Interviewer: The target is the putative N-acetyltransferase YsnE from Alphaproteobacteria: MVELVQAEEEAQLEAVRTLMRGFVEWHLERHNEYVSLIRKYFDPVKFEAELADLPGAFRPPGGRLYLAVEDGEALGCIALQDLGDGVCEMKRLFVAPGHHGRGLGRLLALRVIEEAVAIGYHTMRLDTGPKQAEAQGLYTRLGFRRIDPYYELDPEMRDWLIFMERDLTAPVVDRA

The starting minibinder is: MTEKEKAIAYAQEVLDAVKAGDKEKLAKINFQSIDGTKLRQIVLDNFSPEDAEIILDAVDDLV

Modelled complex:
């Protein structure tokens, strides 16, 4: 059975680091036409510093860094961070390629939405990049809608990234 | 190719990879220019309920 745990122990944090590096590599391979934009978004120096400092912005009480585990194996991750003023951000959703096909992406996203509600956030935001029909479809079904960018971007990144938000005072949208 | 035809072709490729247990293929399925907001309905309209569930569960993991 899949369990979702807050990554706290060093072994769990190292599993998250492995997943997050795999996420970047998977996107670079899958979206090779956007390599420069992906590397700008995941600047290698800043990204490795973030990994070294985990849980970083994702630490309790306002943040979460969830690891999906089954039989001691890490299957995927997701993170939540506080943006201030009752607003949070979903980040770093990834399912390891060896574990695709099980609906883990939806499971992870629903859990972090439920946790954000339990913490008391009223709004959840995300950016998604590169632009992907799968991610956009999932987030739309979970009640997110497109919005204008909520942080400063240069024109190239603004044209490339999609920003979405969801009202957390509304019920969790179920799968049809 | 229309957006609908692209979505059906993509969904079929996902379904075939899942049924074959081909994790490498599933991870490498090429992203097409498809409107993700319409994908679910197109899958529901063009695949059996059983196959649609398989496709949509897999697609949610390709994030």
């Amino acid at each position: 059975m899949v369990e979702l745990v807050q990554a706290e122990e060093e072994a769990q944090l190292e599993a998250v680091r492995t997943l997050m590096r795999g996420f970047v590599e998977w996107h670079l391979e899958r979206h090779n036409e956007y390599v420069s934009l992906i590397r700008k978004y995941f600047d290698p120096v800043k990204f490795e510093a973030e990994l070294a400092d985990l849980p970083g912005a994702f630490r309790p009480p306002g943040g979460r860094l969830y690891l999906a585990v089954e039989d001691g194996e890490a299957l995927g991750c997701i993170a939540l961070q506080d943006l201030g003023d009752g607003v949070c951000e979903m980040k770093r959703l990834f399912v390891a390629p060896g574990h695709h096909g099980r609906g883990l992406g939806r499971l992870l996203a629903l859990r972090v939405i439920e946790e954000a509600v339990a913490i008391g956030y009223h709004t959840m935001r995300l950016d998604t990049g590169p632009k992907q029909a799968e991610a956009q479809g999932l987030y739309t079904r979970l009640g997110f809608r497109r919005i204008d960018p909520y942080y400063e971007l240069d024109p190239e990144m603004r044209d490339w990234l999609i920003f979405m938000e969801r009202d957390l005072t509304a019920p969790v949208v179920d799968r049809a | 190719m229309t957006e609908k035809e692209k979505a059906i072709a993509y969904a079929q490729e996902v379904l075939d990879a899942v049924k074959a247990g081909d994790k490498e293929k599933l991870a490498k399925i090429n992203f097409q220019s498809i409107d993700g907001t319409k994908l679910r309905q197109i899958v529901l309209d063009n695949f059996s309920p059983e196959d649609a569930e398989i496709i949509l569960d897999a697609v949610d993991d390709l994030v």

Designer: All structures and binding changes here are computed predictions, unconfirmed by measurement.

Interviewer: Binder Leu62, in the tail, rests against target Trp26, His100 and Glu134. Does Leu62 to Pro bind more tightly or more loosely than the start?

Designer: Far more loosely, by prediction, so leucine stays. No reliable bound arrangement emerges. Proline probably sacrifices leucine's reach while constraining the backbone.

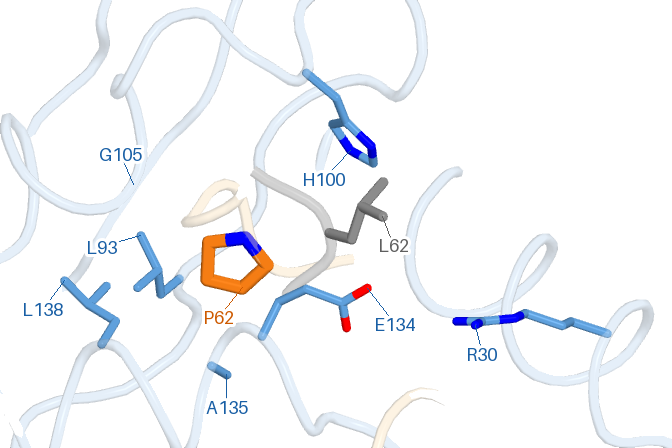
Binder Leu62 to Pro, with the old side chain gray, the new one orange, and target residues including His100 and Glu134 blue. Here and below, any dashes link polar atoms that lie close in one sampled model; a bond that most other predictions lack is treated as absent in the text.

Interviewer: Binder Leu26 touches target His100, and binder Asp57 shares a backbone hydrogen bond with target Gly103. Would Leu26 to Ser with Asp57 to Tyr give me a better binder?

Designer: No, a worse one is predicted, with no dependable placement. Lost nonpolar contact or tyrosine's bulk could be responsible.

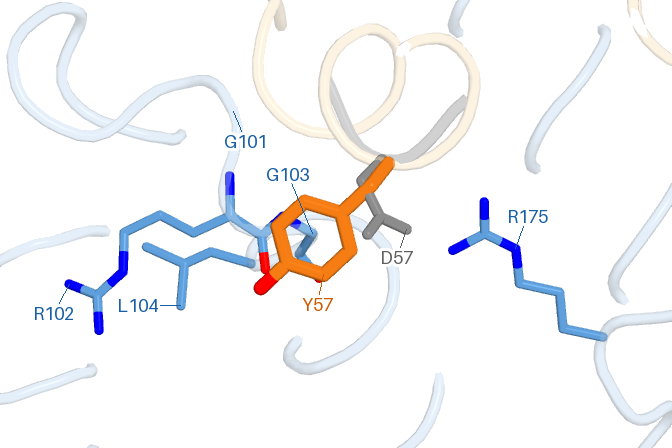
Asp57 to Tyr, overlaid on the earlier pose, near target Arg102 and Gly103.

Interviewer: Binder Glu53, in helix 4, has no lasting target contact. Does binding survive Glu53 to Arg intact?

Designer: Yes, predicted binding is about unchanged, and the start remains the running best. Arginine finds no steady partner either, which may explain why reversing the charge is tolerated.

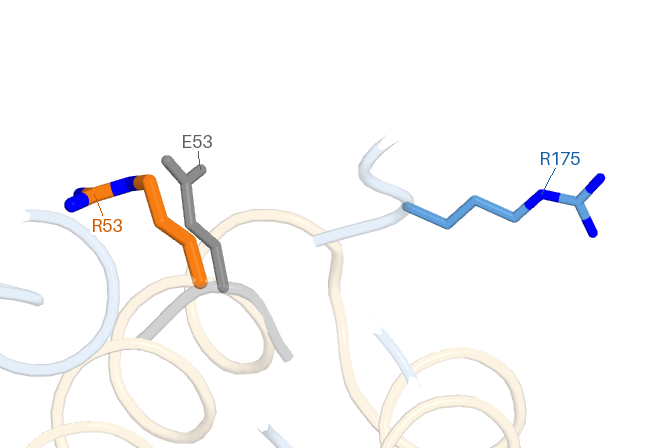
Glu53 to Arg, with target Arg175.

Interviewer: Binder Arg40, in helix 3, lies against target Arg141 and Ala176. Is binding tighter or looser with Arg40 to Gly?

Designer: Far tighter in the prediction, making this the running best. Glycine only grazes target Arg141, while binder Asn30, Leu56 and Asp57 gain contacts with target Arg30, Arg141 and Gly103, respectively. Removing a bulky positive side chain beside another probably relieves repulsion and lets the binder settle closer.

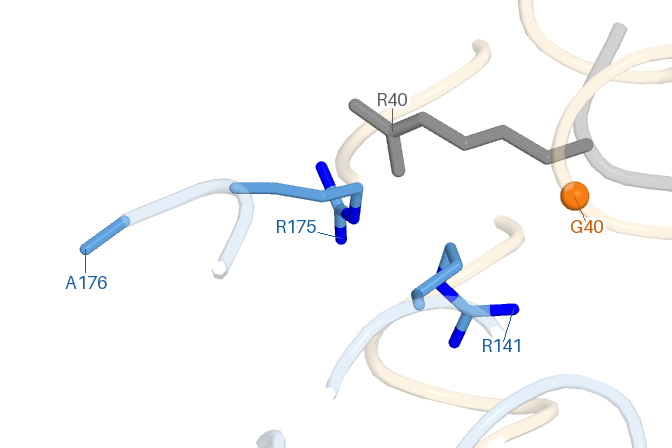
Arg40 to Gly, with target Arg141, Arg175 and Ala176.

Interviewer: Binder Ala27, in helix 2, touches target Pro97, and its backbone hydrogen-bonds to target Trp26. Would Ala27 to Asp be an improvement?

Designer: No, the expected result is an equivalent binder, so alanine stays. Aspartate keeps the Pro97 contact and trades the Trp26 bond for bonds to target His100 and the Gly98 backbone. These may only repay the cost of stripping water from a charge.

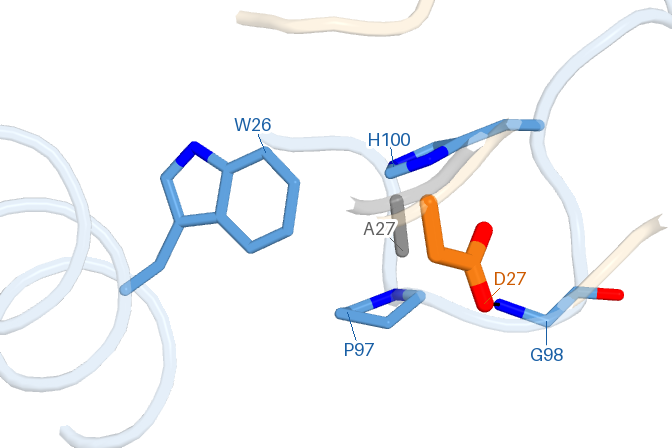
Ala27 to Asp, with target Trp26, Pro97, Gly98 and His100.

Interviewer: Binder Ala9, in helix 1, has no steady contact, and binder loop residue Gln32 brushes target Arg30, His31, Glu33 and Lys131. Does binding survive Ala9 to Lys with Gln32 to Asn?

Designer: Yes, and it is predicted to improve, so both carry forward. Asn32 settles against target Lys131, while Lys9 finds no partner. Binder Phe31 gains packing and a backbone hydrogen bond with target Glu134, although binder Tyr10 leaves that residue and Ala27 loses its bond to target Trp26. The shorter amide may seat the loop better, but neither substitution can be credited alone.

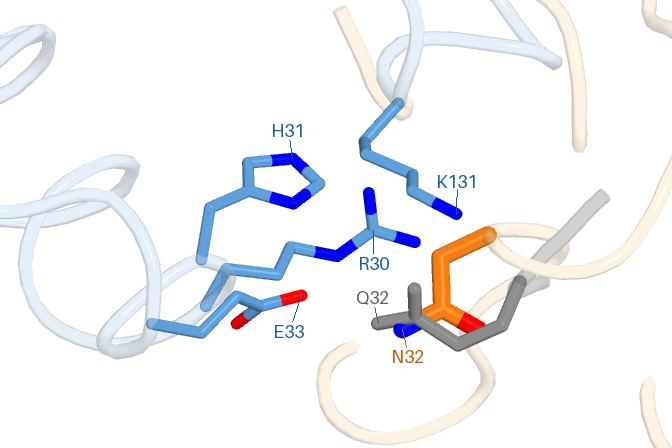
Gln32 to Asn, with target Arg30, His31, Glu33 and Lys131.

Interviewer: Binder Asp61, in helix 4, nestles by target Val95 and His100 and hydrogen-bonds to the target backbone from Gly101 through Gly105. Does Asp61 to Leu tighten or loosen binding?

Designer: It greatly loosens modelled binding, leaving no trustworthy pose. That target stretch runs from a loop into a helix, where backbone NH groups probably cradle the carboxylate. Leucine's side chain cannot accept their hydrogen bonds.

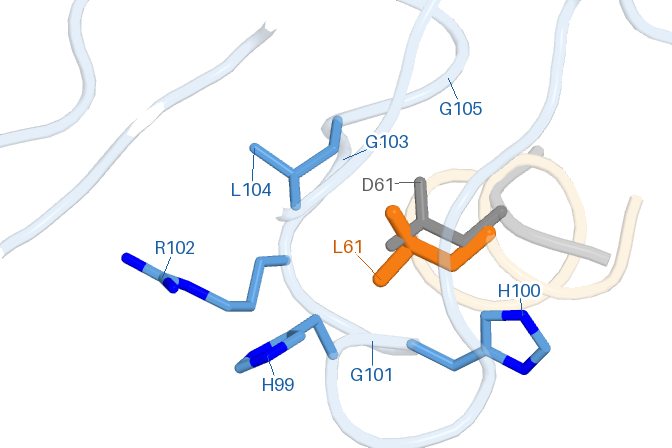
Asp61 to Leu, overlaid on the earlier pose, beside target His99 through Gly105.

Interviewer: Next door, binder Asp60 touches target Leu138 and forms a salt bridge with target Arg141. Would Asp60 to Arg with Asp61 to Trp make a better binder?

Designer: No, a far worse one is predicted, and its position is uncertain. Arginine would face a like charge, and tryptophan seems too large for the backbone cradle.

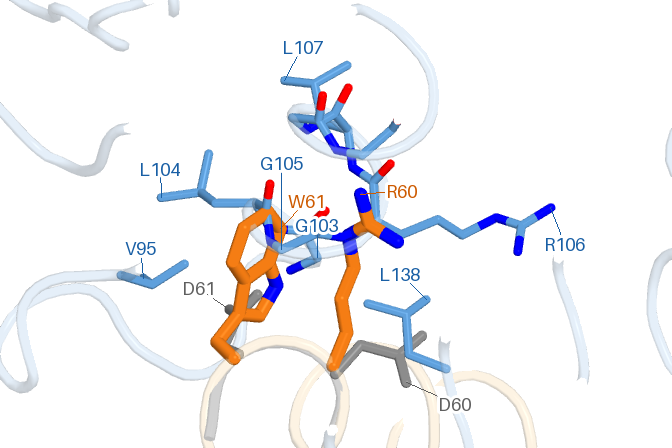
Asp60 to Arg and Asp61 to Trp, overlaid on the earlier pose, near target Gly105, Arg106 and Leu138.

Interviewer: At those same two aspartates, does binding withstand Asp60 to Gln with Asp61 to Gly?

Designer: No, computed binding weakens sharply, again without a convincing complex. Crowding is a less likely explanation here, which suggests that one or both carboxylates are needed.

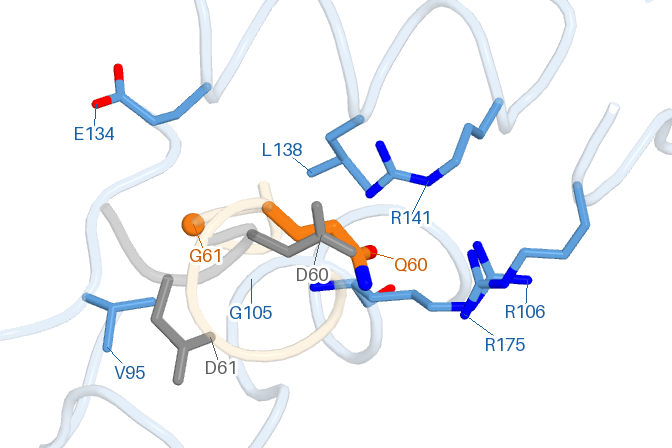
Asp60 to Gln and Asp61 to Gly, overlaid on the earlier pose, near target Gly105, Leu138 and Arg141.

Interviewer: In the binder's loop, Asn30 touches target Arg30 and bonds to its backbone, while Phe31 holds against target Glu134. Is Asn30 to Met with Phe31 to Glu tighter or looser than the running best?

Designer: Much looser, the prediction says. Met30 makes a backbone bond to target Arg30, but Glu31 leaves Glu134 and only skims Arg30. Binder Ile29, Asn32 and Gly36 lose contacts too. Repulsion between the glutamates may displace the loop, though either substitution could contribute.

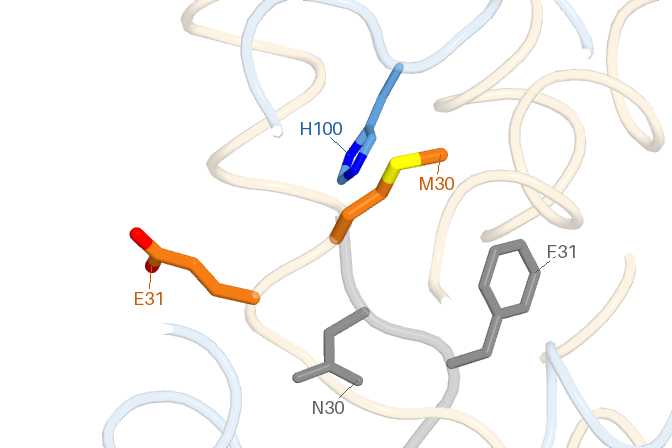
Asn30 to Met and Phe31 to Glu, with the old binder overlaid on the new pose and target His100 shown.

Interviewer: Binder Leu44, in helix 3, touches target Arg175, and binder Val59, in helix 4, touches target Glu134. Would ordering Leu44 to Asp with Val59 to Asn get me a better binder?

Designer: No, an equivalent one by prediction, so neither is kept. Asp44 forms a salt bridge with target Arg175, and Asn59 adds a bond to the Glu134 backbone. Other contacts appear, while binder Asn32 loses target Lys131. The new polar bonds may merely replace bonds to water.

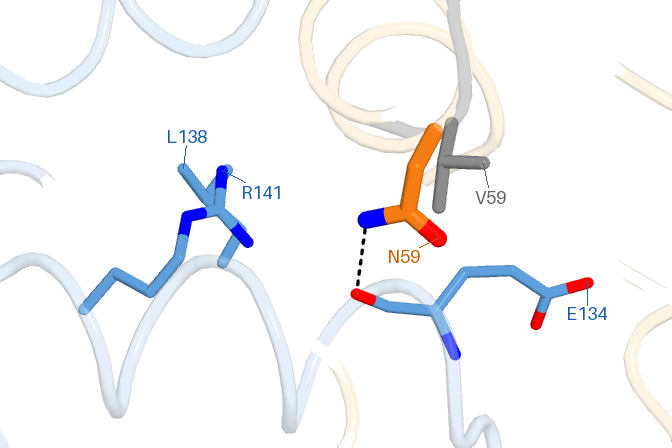
Val59 to Asn, with target Glu134, Leu138 and Arg141.

Interviewer: Binder Asn32 meets target Lys131, and the binder's terminal Val63 sits against target Leu93 and Ala135. Does binding survive Asn32 to Gln with Val63 to Phe intact?

Designer: No, it is predicted to weaken. Yet both keep their partners: Gln32 adds hydrogen bonds to target His31 and Glu33, and Phe63 also reaches target Glu134 and Leu138. The contacts don't explain the decline.

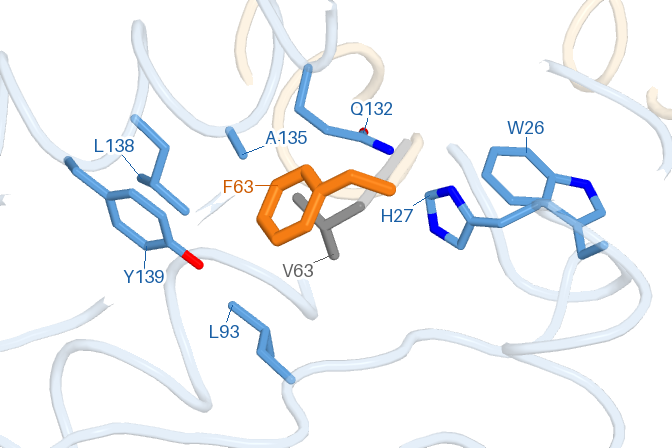
Val63 to Phe, with target residues including Leu93, Ala135 and Leu138.

Interviewer: Return to the binder loop pair facing target Arg30 and Glu134. Does Asn30 to Leu with Phe31 to Val bind more tightly or more loosely?

Designer: More loosely, as modelled. Leu30 still touches target Arg30 but lacks the hydrogen bond, and Val31 hardly reaches target Ala133 and Glu134. Binder Tyr10 regains its hold on Glu134, apparently without compensating. The loop may need the amide, the aromatic ring or both.

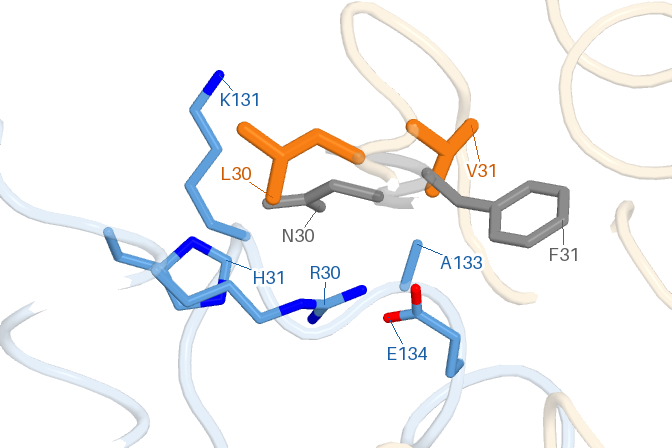
Asn30 to Leu and Phe31 to Val, near target Arg30, Ala133 and Glu134.

Interviewer: Would Asp61 to Ser, where the binder bonds to the target's Gly101 to Gly105 backbone, give a better binder?

Designer: No, a far worse one is expected, with no well-defined pose. Serine can hydrogen-bond, but its short, neutral side chain probably cannot span the cradle as a carboxylate does.

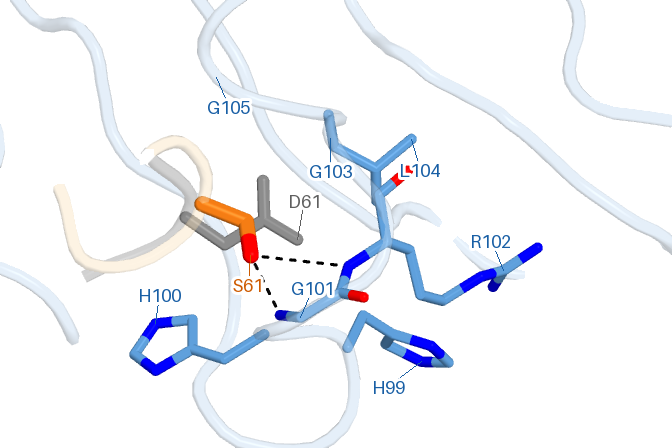
Asp61 to Ser, beside target His99 through Gly105.

Interviewer: Binder Leu62 now touches target His100 and Glu134. Does binding hold up under Leu62 to Tyr?

Designer: No, predicted binding weakens. Tyrosine additionally reaches target Trp26 and Arg30, but binder Leu26 loses target His100, and binder Asn30 loses its bond to target Arg30. The larger ring seems to gain contact at its neighbours' expense.

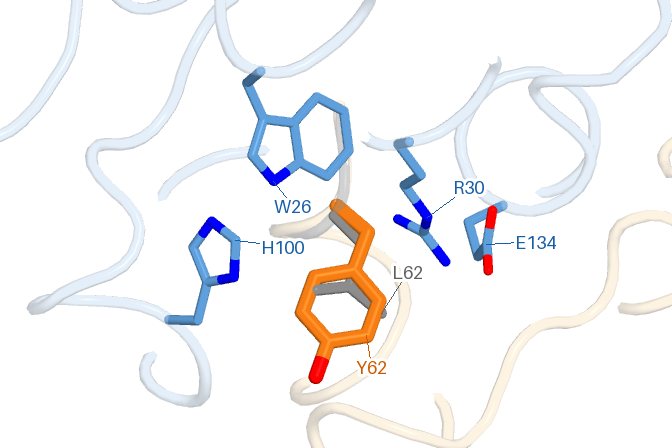
Leu62 to Tyr, with target Trp26, Arg30, His100 and Glu134.

Interviewer: Binder Gly36, in helix 3, shares a backbone hydrogen bond with target Gly137. Is the Gly36 to Leu variant tighter or looser?

Designer: Far looser, by prediction. Leucine touches target Ala133, but the backbone bond disappears. Binder Phe31 also loses its bond to target Glu134, and binder Leu56 leaves target Arg141, despite some gains elsewhere. Facing glycines probably allow a close approach of the helices, which leucine wedges apart.

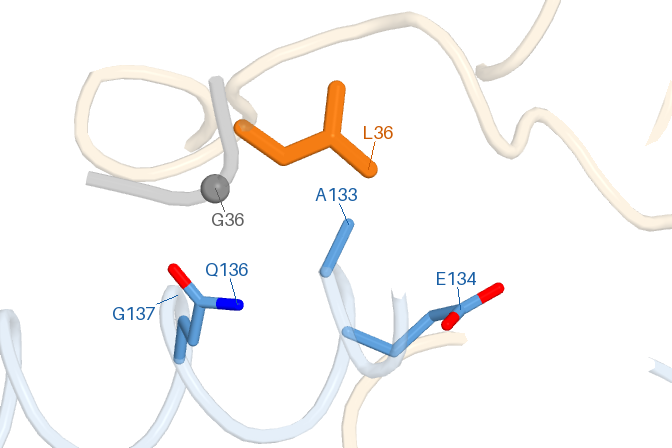
Gly36 to Leu, with target Ala133, Glu134, Gln136 and Gly137.

Interviewer: Binder Phe31 lies on target Glu134, and binder Asp61 fills the cradle. Would Phe31 to Gln with Asp61 to Asn improve on the running best?

Designer: No, the computed result is far worse, with no credible placement. Asparagine keeps aspartate's shape but loses the charge and swaps an acceptor for a donor. That could spoil the cradle's bonds, although losing the ring may also matter.

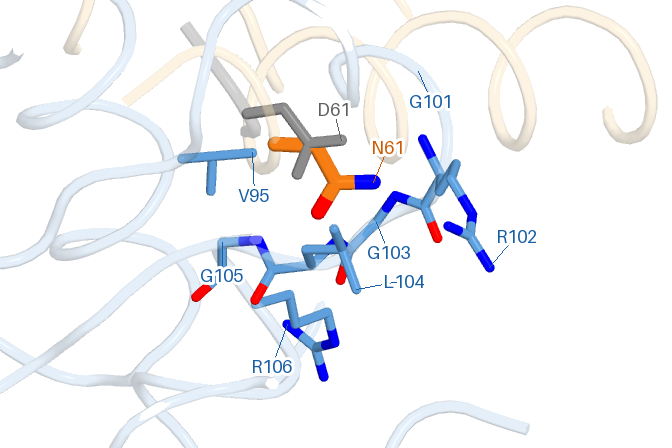
Asp61 to Asn, overlaid on the earlier pose, near target Val95 and Gly101 through Arg106.

Interviewer: Binder Lys6, in helix 1, makes no persistent target contact. Does binding survive Lys6 to Leu intact?

Designer: Yes, and predicted binding improves, so it is kept. Leucine has no steady contact either, though binder Ala27 gains a backbone hydrogen bond to target Arg30. Direct contacts don't explain the gain; leucine might stabilize the binder's own fold.

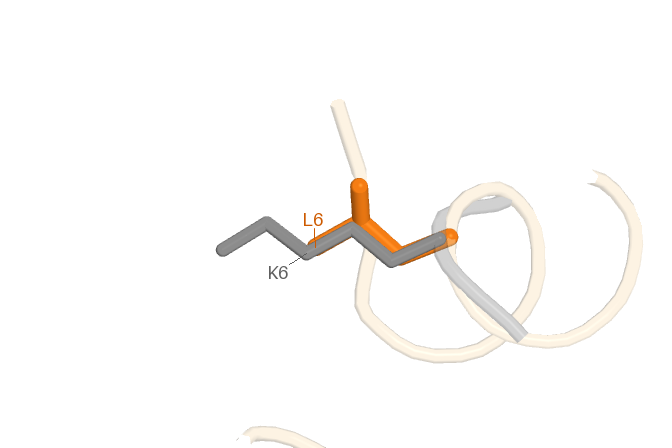
Lys6 to Leu, with no target residue close enough to draw.

Interviewer: Which design is best overall?

Designer: The one carrying Lys6 to Leu, Ala9 to Lys, Gln32 to Asn and Arg40 to Gly. It has a confidently modelled interface and is predicted to bind far better than the start: MTEKELAIKYAQEVLDAVKAGDKEKLAKINFNSIDGTKLGQIVLDNFSPEDAEIILDAVDDLV

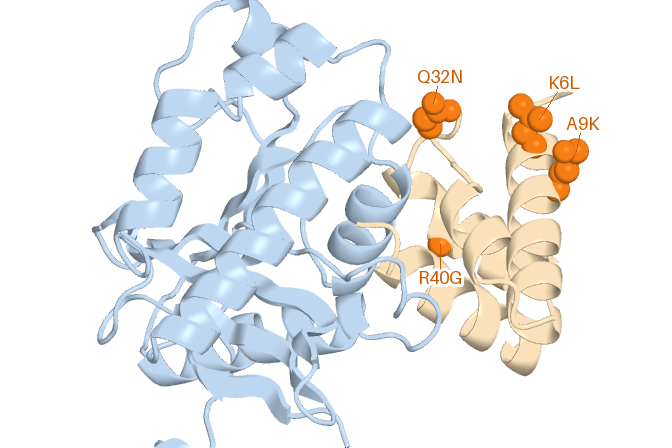
The final complex, with the target pale blue, the binder pale orange and the changed side chains as orange spheres.

Interviewer: What does this target want from a binder?

Designer: Above all, the predictions favor aspartate at binder position 61, bonded to the target backbone from Gly101 to Gly105. Every variant replacing it fares far worse. Near target Arg141, they favor removing the binder's Arg40 and keeping the Asp60 salt bridge, though Asp60 is never changed alone.

They also favor glycine at binder position 36, opposite target Gly137, and moderately sized aliphatic side chains in the tail: Leu62 and, less certainly, Val63. The binder's loop does best with Asn30, Phe31 and Asn32 against target Arg30, Glu134 and Lys131, on evidence from paired substitutions.

They discourage positive charge beside target Arg141, bulk where the backbones meet, and proline or tyrosine at binder position 62. Extra contacts alone are no reason to expect tighter binding.